A binder for this site had to cover the greasy side chains of a β-sheet while coping with the positively charged arginines and lysines around them. The target was the protein component of ribonuclease P from Chrysiogenaceae, and the starting design was a helical minibinder of 82 residues. All structures and outcomes described here came from computational prediction, and none from experiment.

Target sequence: MRTGKEFQEVYRHGKVFRNRHFVLVWHEGKPMKVGVVASKKVGNAVVRNRLKRCMREAFRLHRSHLTREGAMVLAARPSARDLKGRQVVESIVGLLRQARLL

Starting design: HNHMSSKTFKNPAALAVYVLFAAQQGESVDEAREQLEHFSASQLLEFVKILAELLGEPVEEVDKKKELLNIARKLVKDVLDD

Computed backbone of the complex, before any changes:
């Protein structure tokens, strides 16, 4: 199964939350998983890969504290390109709280 | 309008994220293109706004469904070309 099709339940039935830098799509269910995406407009491959790594780390750091189990997709908006790792984590935590997952 | 099968996308904002994620993975976006044909003008507007925001593109303010559909199709093509 391709990764996009693996997350189709998230996209078909998920709830959307967003802030200045990120968009979160969330659908409750097993297994717990995360997908990350940044368009080429966010930056070059180096910028995008660093940002996606920070986004996955934010999920990993808070996974055990989530109040529910489910699948999420995090999408970076272009405004996120210059965020440092701590700023990425703080912004994503804000989204997780908005979604009442923390 | 009540043909809400498991294959329909219920949230235009979620569909916009799906297009971006599927394109990143090299996957077809044909399901998304088909779903756009079934969106109302207000759903198309939400899709366009979110996808344009994710792409850093300006959003032209239009309210006619046909124009919104054309803009949505163009944005999807832009995602695939990047």
């Amino acid at each position: 199964m391709r990764t996009g099709k693996e997350f189709q339940e998230v996209y078909r039935h998920g709830k959307v939350f967003r802030n200045r830098h990120f968009v979160l799509v969330w659908h409750e269910g097993k297994p717990m998983k995360v997908g990350v995406v940044a368009s080429k407009k966010v930056g070059n491959a180096v910028v995008r890969n660093r940002l996606k790594r920070c986004m996955r780390e934010a999920f990993r750091l808070h996974r055990s504290h989530l109040t529910r189990e489910g699948a999420m997709v995090l999408a970076a908006r272009p405004s996120a390109r210059d965020l440092k790792g701590r700023q990425v984590v703080e912004s994503i935590v804000g989204l997780l709280r908005q979604a009442r997952l923390l | 309008h009540n043909h809400m099968s498991s294959k329909t996308f219920k949230n235009p904002a979620a569909l916009a994220v799906y297009v971006l994620f599927a394109a990143q993975q090299g996957e077809s976006v044909d399901e998304a293109r088909e779903q756009l044909e079934h969106f109302s003008a207000s759903q198309l507007l939400e899709f366009v706004k979110i996808l344009a925001e994710l792409l850093g593109e300006p959003v032209e303010e239009v309210d006619k469904k046909k124009e919104l559909l054309n803009i949505a199709r163009k944005l999807v093509k832009d995602v695939l070309d990047d």

The binder's first helix lay across the sheet, the loop before it ran past target R12, and the third helix reached target R18 and R77. Each candidate carried replacements in the template, meaning the best design up to that point, and was compared with it.

A14->L/F21->L was predicted to impair binding severely. Both positions lay in the first helix. Binder F21 had spread over target T3, G4, F7, Y11 and the G35 to V37 strand; leucine reached V73 but let go of G4, Y11, G35 and V36. Binder L14 touched more of the target than alanine had, yet the backbone hydrogen bond from binder K7 to target R12 disappeared. Poorer filling at 21 and crowding at 14 were both plausible causes.

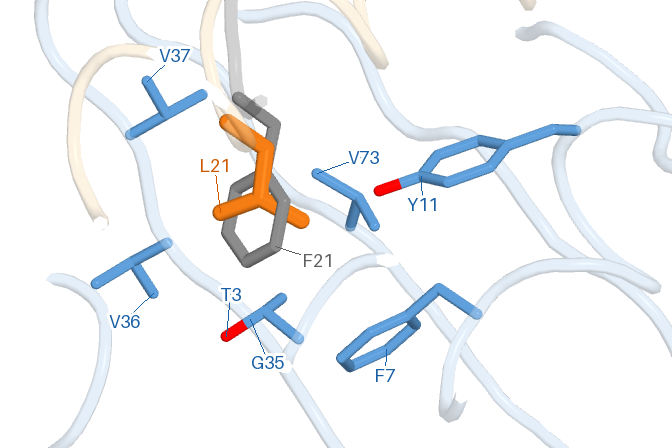
F21->L beside target F7, Y11 and V37, with the old side chain in gray, the new one in orange and target residues in blue. These views use one predicted model apiece and draw its polar contacts as dashes; only those that persist from model to model count as bonds in the text.

With T8->W/V17->W, the modelled interface deteriorated drastically. Binder T8, in the loop, had only grazed target R12, whereas binder V17 had nestled against target Y11, V23, V25 and V73. Neither tryptophan could be placed reliably, so new contacts could not be read. An indole was probably too large for the space at 17, although position 8 may have contributed.

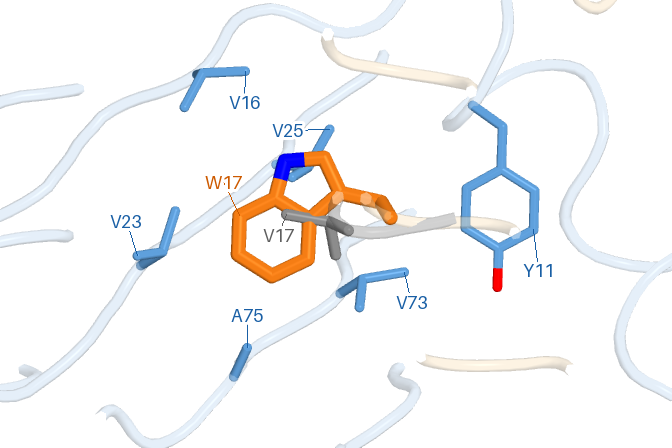
V17->W with target Y11, V23, V25 and V73.

A14->V/L55->K was expected to hurt. Binder V14 added contacts with target V10, G14, V16 and V25, but binder K7 and E31 lost their links to target R12. In the third helix, lysine gave up the leucine's packing against target K41, and binder E57 lost its salt bridge to that residue. A positive charge may have been unwelcome so near another.

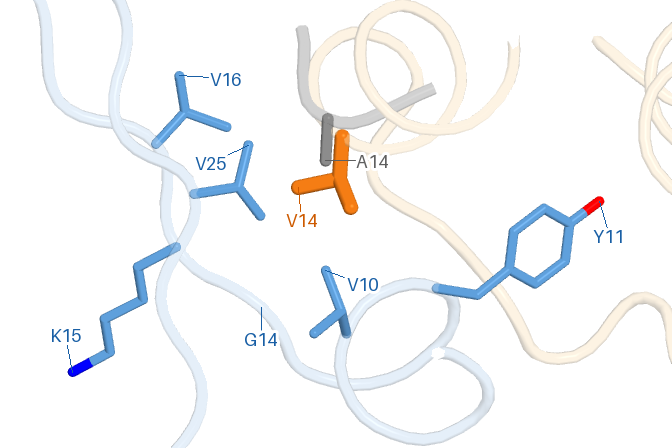
A14->V with target V10, Y11, G14, V16 and V25.

Y18->G/F39->Y was predicted to improve binding, and both replacements entered the template. Binder Y18 had rested on target Y11, which glycine hardly reached, and binder position 39, in a loop, made no lasting contact with either ring. Elsewhere, binder L54 gained packing on target A75, while binder Q24 lost a hydrogen bond to the backbone of target V36. Removing bulk may have let the helix settle, but the contacts offered no clear explanation.

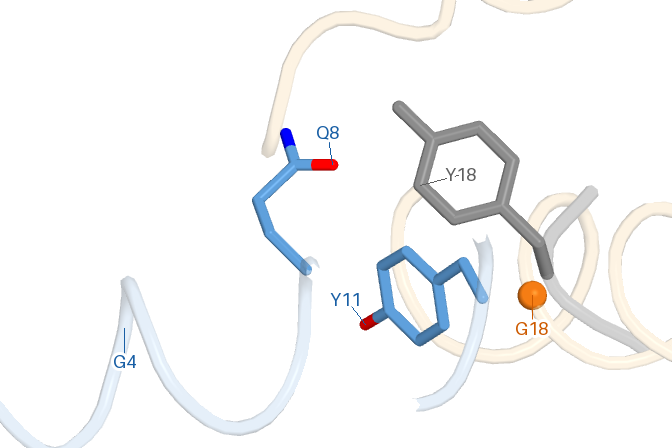
Y18->G with target G4, Q8 and Y11.

The modelled interface improved with A22->M/E53->D, and this candidate became the template. Methionine, in the first helix, packed on target Y11 as alanine had, with more nonpolar surface to offer. Aspartate, in the third, kept the salt bridge to target R77 without the glutamate's additional packing. Binder Q24 moved its hydrogen bond from the backbone of target A38 to that of V36. Either replacement could have supplied the gain.

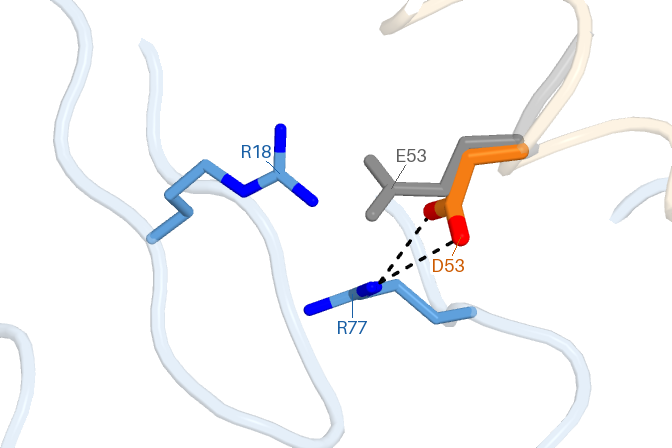
E53->D with target R18 and R77.

K7->D/G18->V was predicted to be damaging. Binder D7 lost the backbone hydrogen bond to target R12, despite carrying the complementary charge. Binder V18 packed on target V10 and Y11, where glycine had left room, and binder F21 lost touch with Y11. The branched side chain may have displaced the helix.

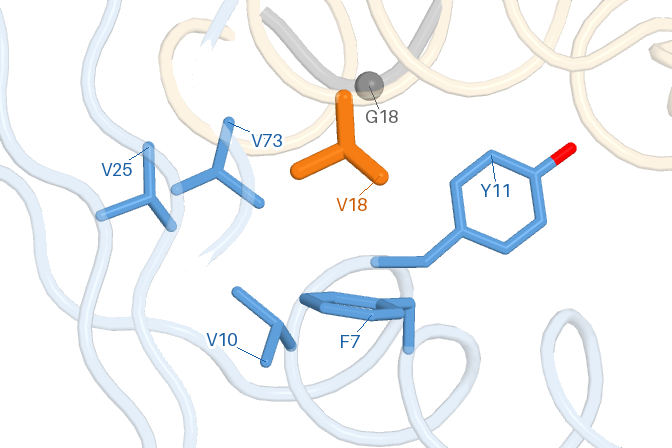
G18->V with target F7, V10 and Y11.

K10->Y/A14->K was expected to hurt badly. Binder K10 had paired its backbone with that of target R12 and leaned on H13. Tyrosine instead packed on target Y11 and R12, forming a different hydrogen bond to R12. Binder K14 stretched across target Y11, V16 and V25 and bonded to the backbone of G14. The whole binder shifted, and its K7 and F9 lost their contacts, suggesting that the new interactions came at the loop's expense.

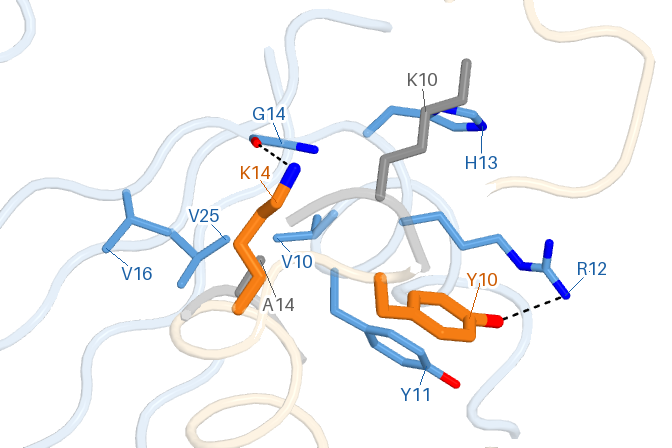
K10->Y/A14->K with target Y11, R12, H13, G14 and V16.

The modelled interface deteriorated with F9->I/D53->S. The ring of binder F9 had covered target Y11 and R12, but isoleucine reached only R12, and binder K7 and K10 lost their backbone hydrogen bonds. Serine, short and neutral, could not keep the salt bridge to target R77. Two separate parts of the interface thus gave way together.

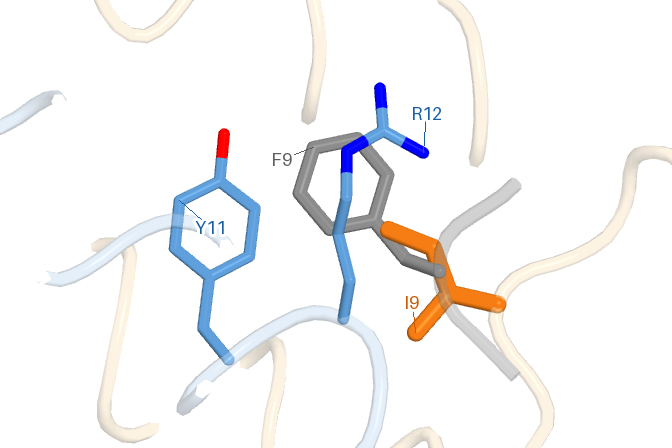
F9->I with target Y11 and R12.

F9->I/F21->K was predicted to impair binding. Binder I9 scarcely met target R12, and the same backbone bonds vanished, pointing to the phenylalanine as a support for the loop. Binder K21 hydrogen bonded to the backbone of target V36 but abandoned F7, Y11 and V73. A slender chain probably covered this hydrophobic patch less well than a ring.

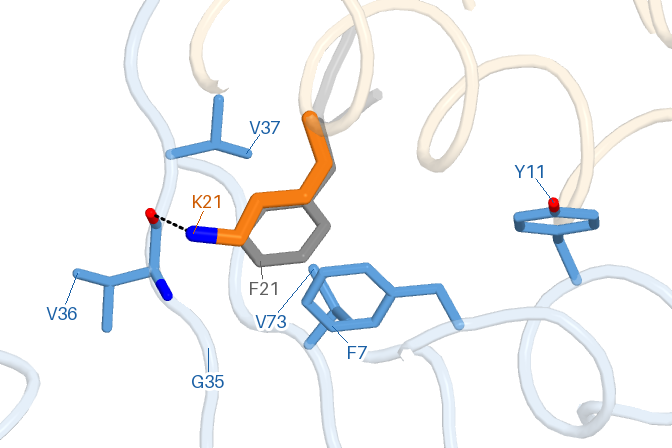
F21->K with target F7, Y11, V36, V37 and V73.

A14->N/G56->E was predicted to be damaging. Asparagine added packing on target Y11 and V25 and a hydrogen bond to the backbone of target G14, while binder N11 lost its own bond there and binder K10 came away from target R12 and H13. In the loop after the third helix, glutamate packed on target K41 and P78, which glycine had only skirted, and formed a salt bridge with R81. These gains apparently did not offset the disturbance around position 14.

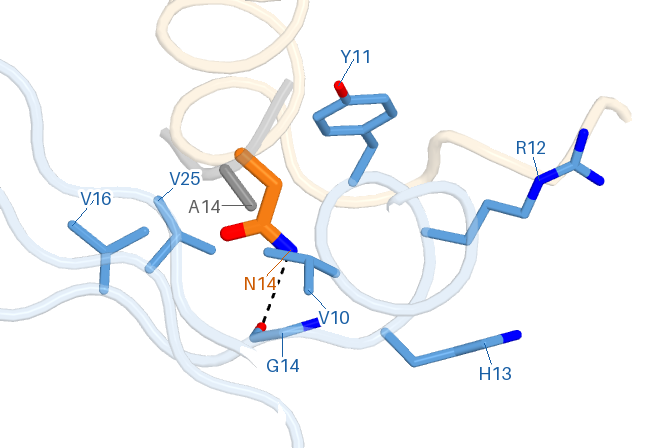
A14->N with target Y11, R12, H13, G14 and V25.

F21->R/D53->E was predicted to be tolerated, without any gain, so the template stayed. Binder R21 retained packing on target F7, Y11, V37 and V73 and hydrogen bonded to Y11; its flat guanidinium group may have partly imitated the ring. Binder E53 packed on target R77 and moved its salt bridge to R18, so the acid still had a partner.

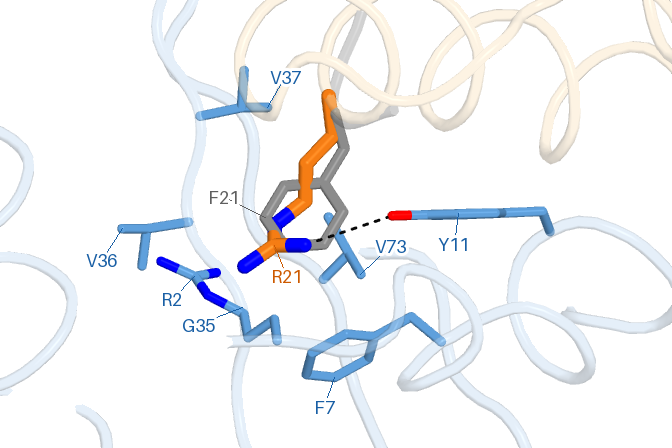
F21->R with target F7, Y11, V37 and V73.

Predicted binding was essentially unchanged by F21->Y/E27->H. Binder Y21 reproduced the phenylalanine's contacts, suggesting room for a hydroxyl. Histidine, in the loop after the first helix, rested on target G4 as glutamate had, a contact that seemed to need no negative charge.

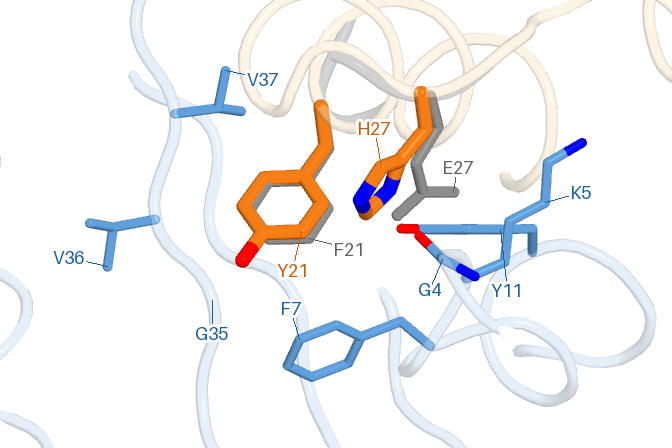
F21->Y/E27->H with target G4, F7, Y11 and V37.

S6->Q/N11->M was expected neither to help nor to hurt. Binder position 6 remained at the fringe of target R12. Methionine gave up the asparagine's hydrogen bond to the backbone of target G14, but paired its own backbone with that of R12 and packed on H13, apparently an even exchange.

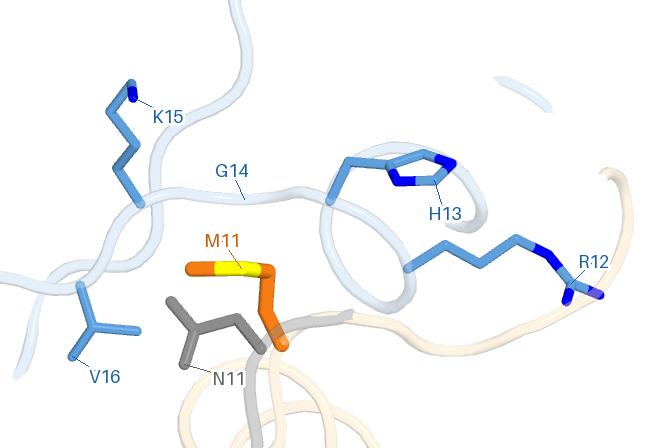
N11->M with target R12, H13 and G14.

G18->Y/D53->Q was predicted to impair binding. The restored binder tyrosine packed on target Y11, while binder F21 lost target V36 and V73. Glutamine lay against target R77 but lacked the charge for a salt bridge. The result fitted preferences for little bulk at 18 and an acid at 53, without separating them.

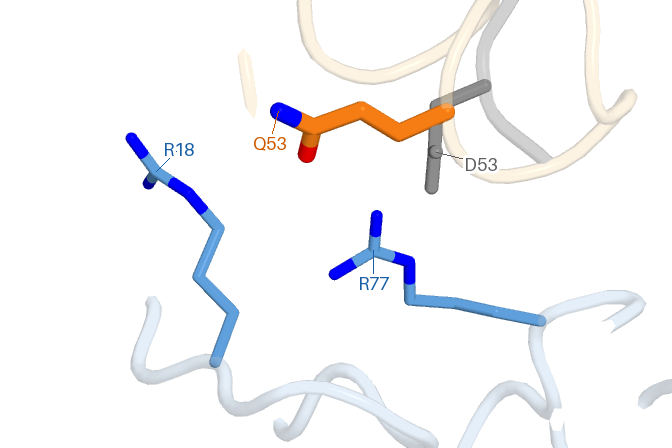
D53->Q with target R18 and R77.

Q24->R/L55->V left the modelled interface about as good as before. Binder R24, in the first helix, still packed on target V37, but lost the glutamine's hydrogen bonds to V36 and K52 and came close to the like charge of K40. Binder V55 settled against target S39, which leucine had only brushed, and binder E57 regained its salt bridge with target K41. Gains and losses may have cancelled.

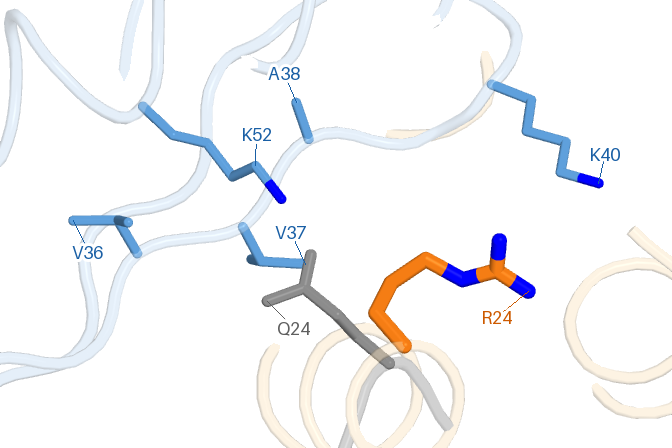
Q24->R with target V36, V37, K40 and K52.

K7->G/E31->A was predicted to be tolerated, with no advantage. Binder G7 kept the hydrogen bond to target R12, which required only backbone atoms. Alanine removed the salt bridge from the binder's second helix to R12, suggesting that this charge pair contributed little.

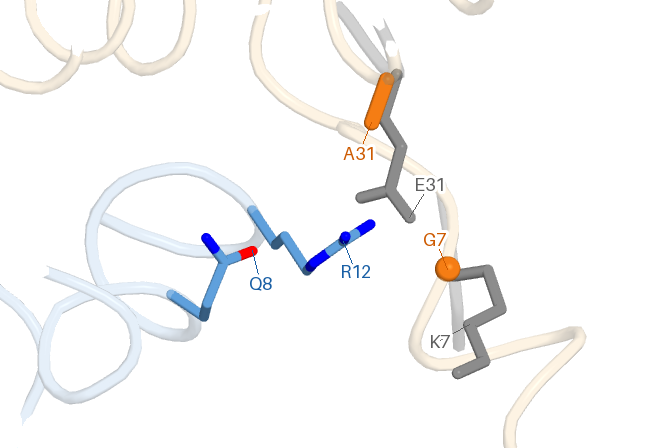
K7->G/E31->A with target Q8 and R12.

K10->I/A14->P was expected to hurt. Binder I10 packed on target R12 but lost the backbone pairing, while proline traded the alanine's contact with target G14 for Y11 and V16. Binder K7 and F9 also disengaged. Both new residues restrict backbone geometry, which may have pulled the loop out of place.

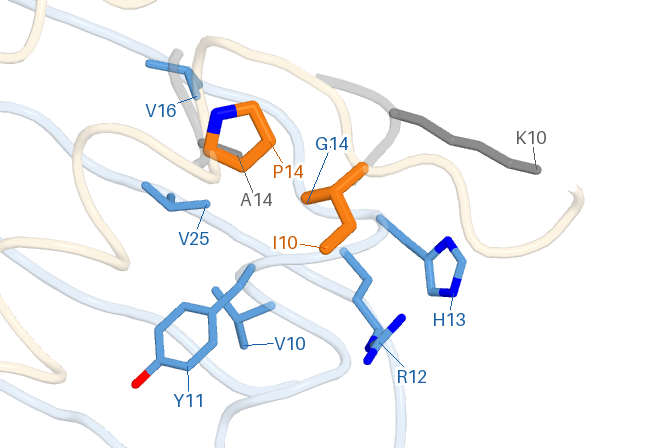
K10->I/A14->P with target Y11, R12, G14 and V16.

The best design overall carried Y18->G/A22->M/F39->Y/E53->D. It was predicted to bind far better than the starting design, and its interface was modelled with confidence.

Final design: HNHMSSKTFKNPAALAVGVLFMAQQGESVDEAREQLEHYSASQLLEFVKILADLLGEPVEEVDKKKELLNIARKLVKDVLDD

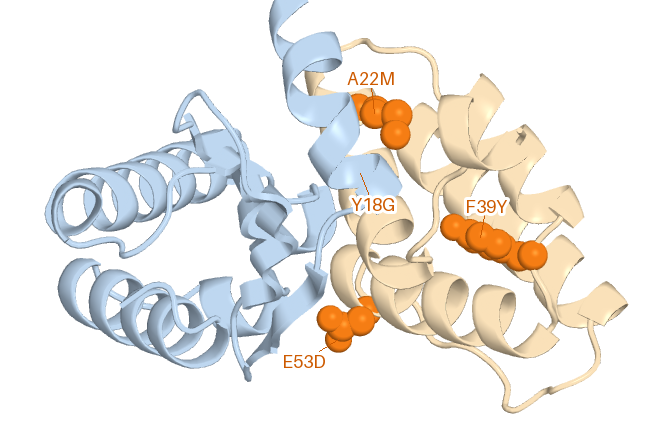
The whole final complex, with the target in pale blue, the binder in pale orange and side chains that differ from the start as orange spheres.

The predictions favored a first helix fitted closely to the sheet, with binder V17 on target V23, V25 and V73, L20 on V37 and S39, and M22 on Y11. Binder position 21 suited a broad, flat side chain over target F7, Y11 and V37: phenylalanine or tyrosine, with arginine tolerated. Alanine at 14 and glycine at 18 were preferred. Every candidate that enlarged either position, or put tryptophan at 17, fared worse, although replacements always came in pairs and individual effects remained inferences.

Around the sheet, the predictions favored backbone hydrogen bonds from binder positions 7 and 10 to target R12, supported by an aromatic ring at 9, and an acid at 53 within reach of target R77 or R18. Binder positions 6, 11, 24, 27 and 31 appeared more forgiving. The changes to avoid were neutralizing position 53 and adding side-chain contacts that dislodged the loop from target R12.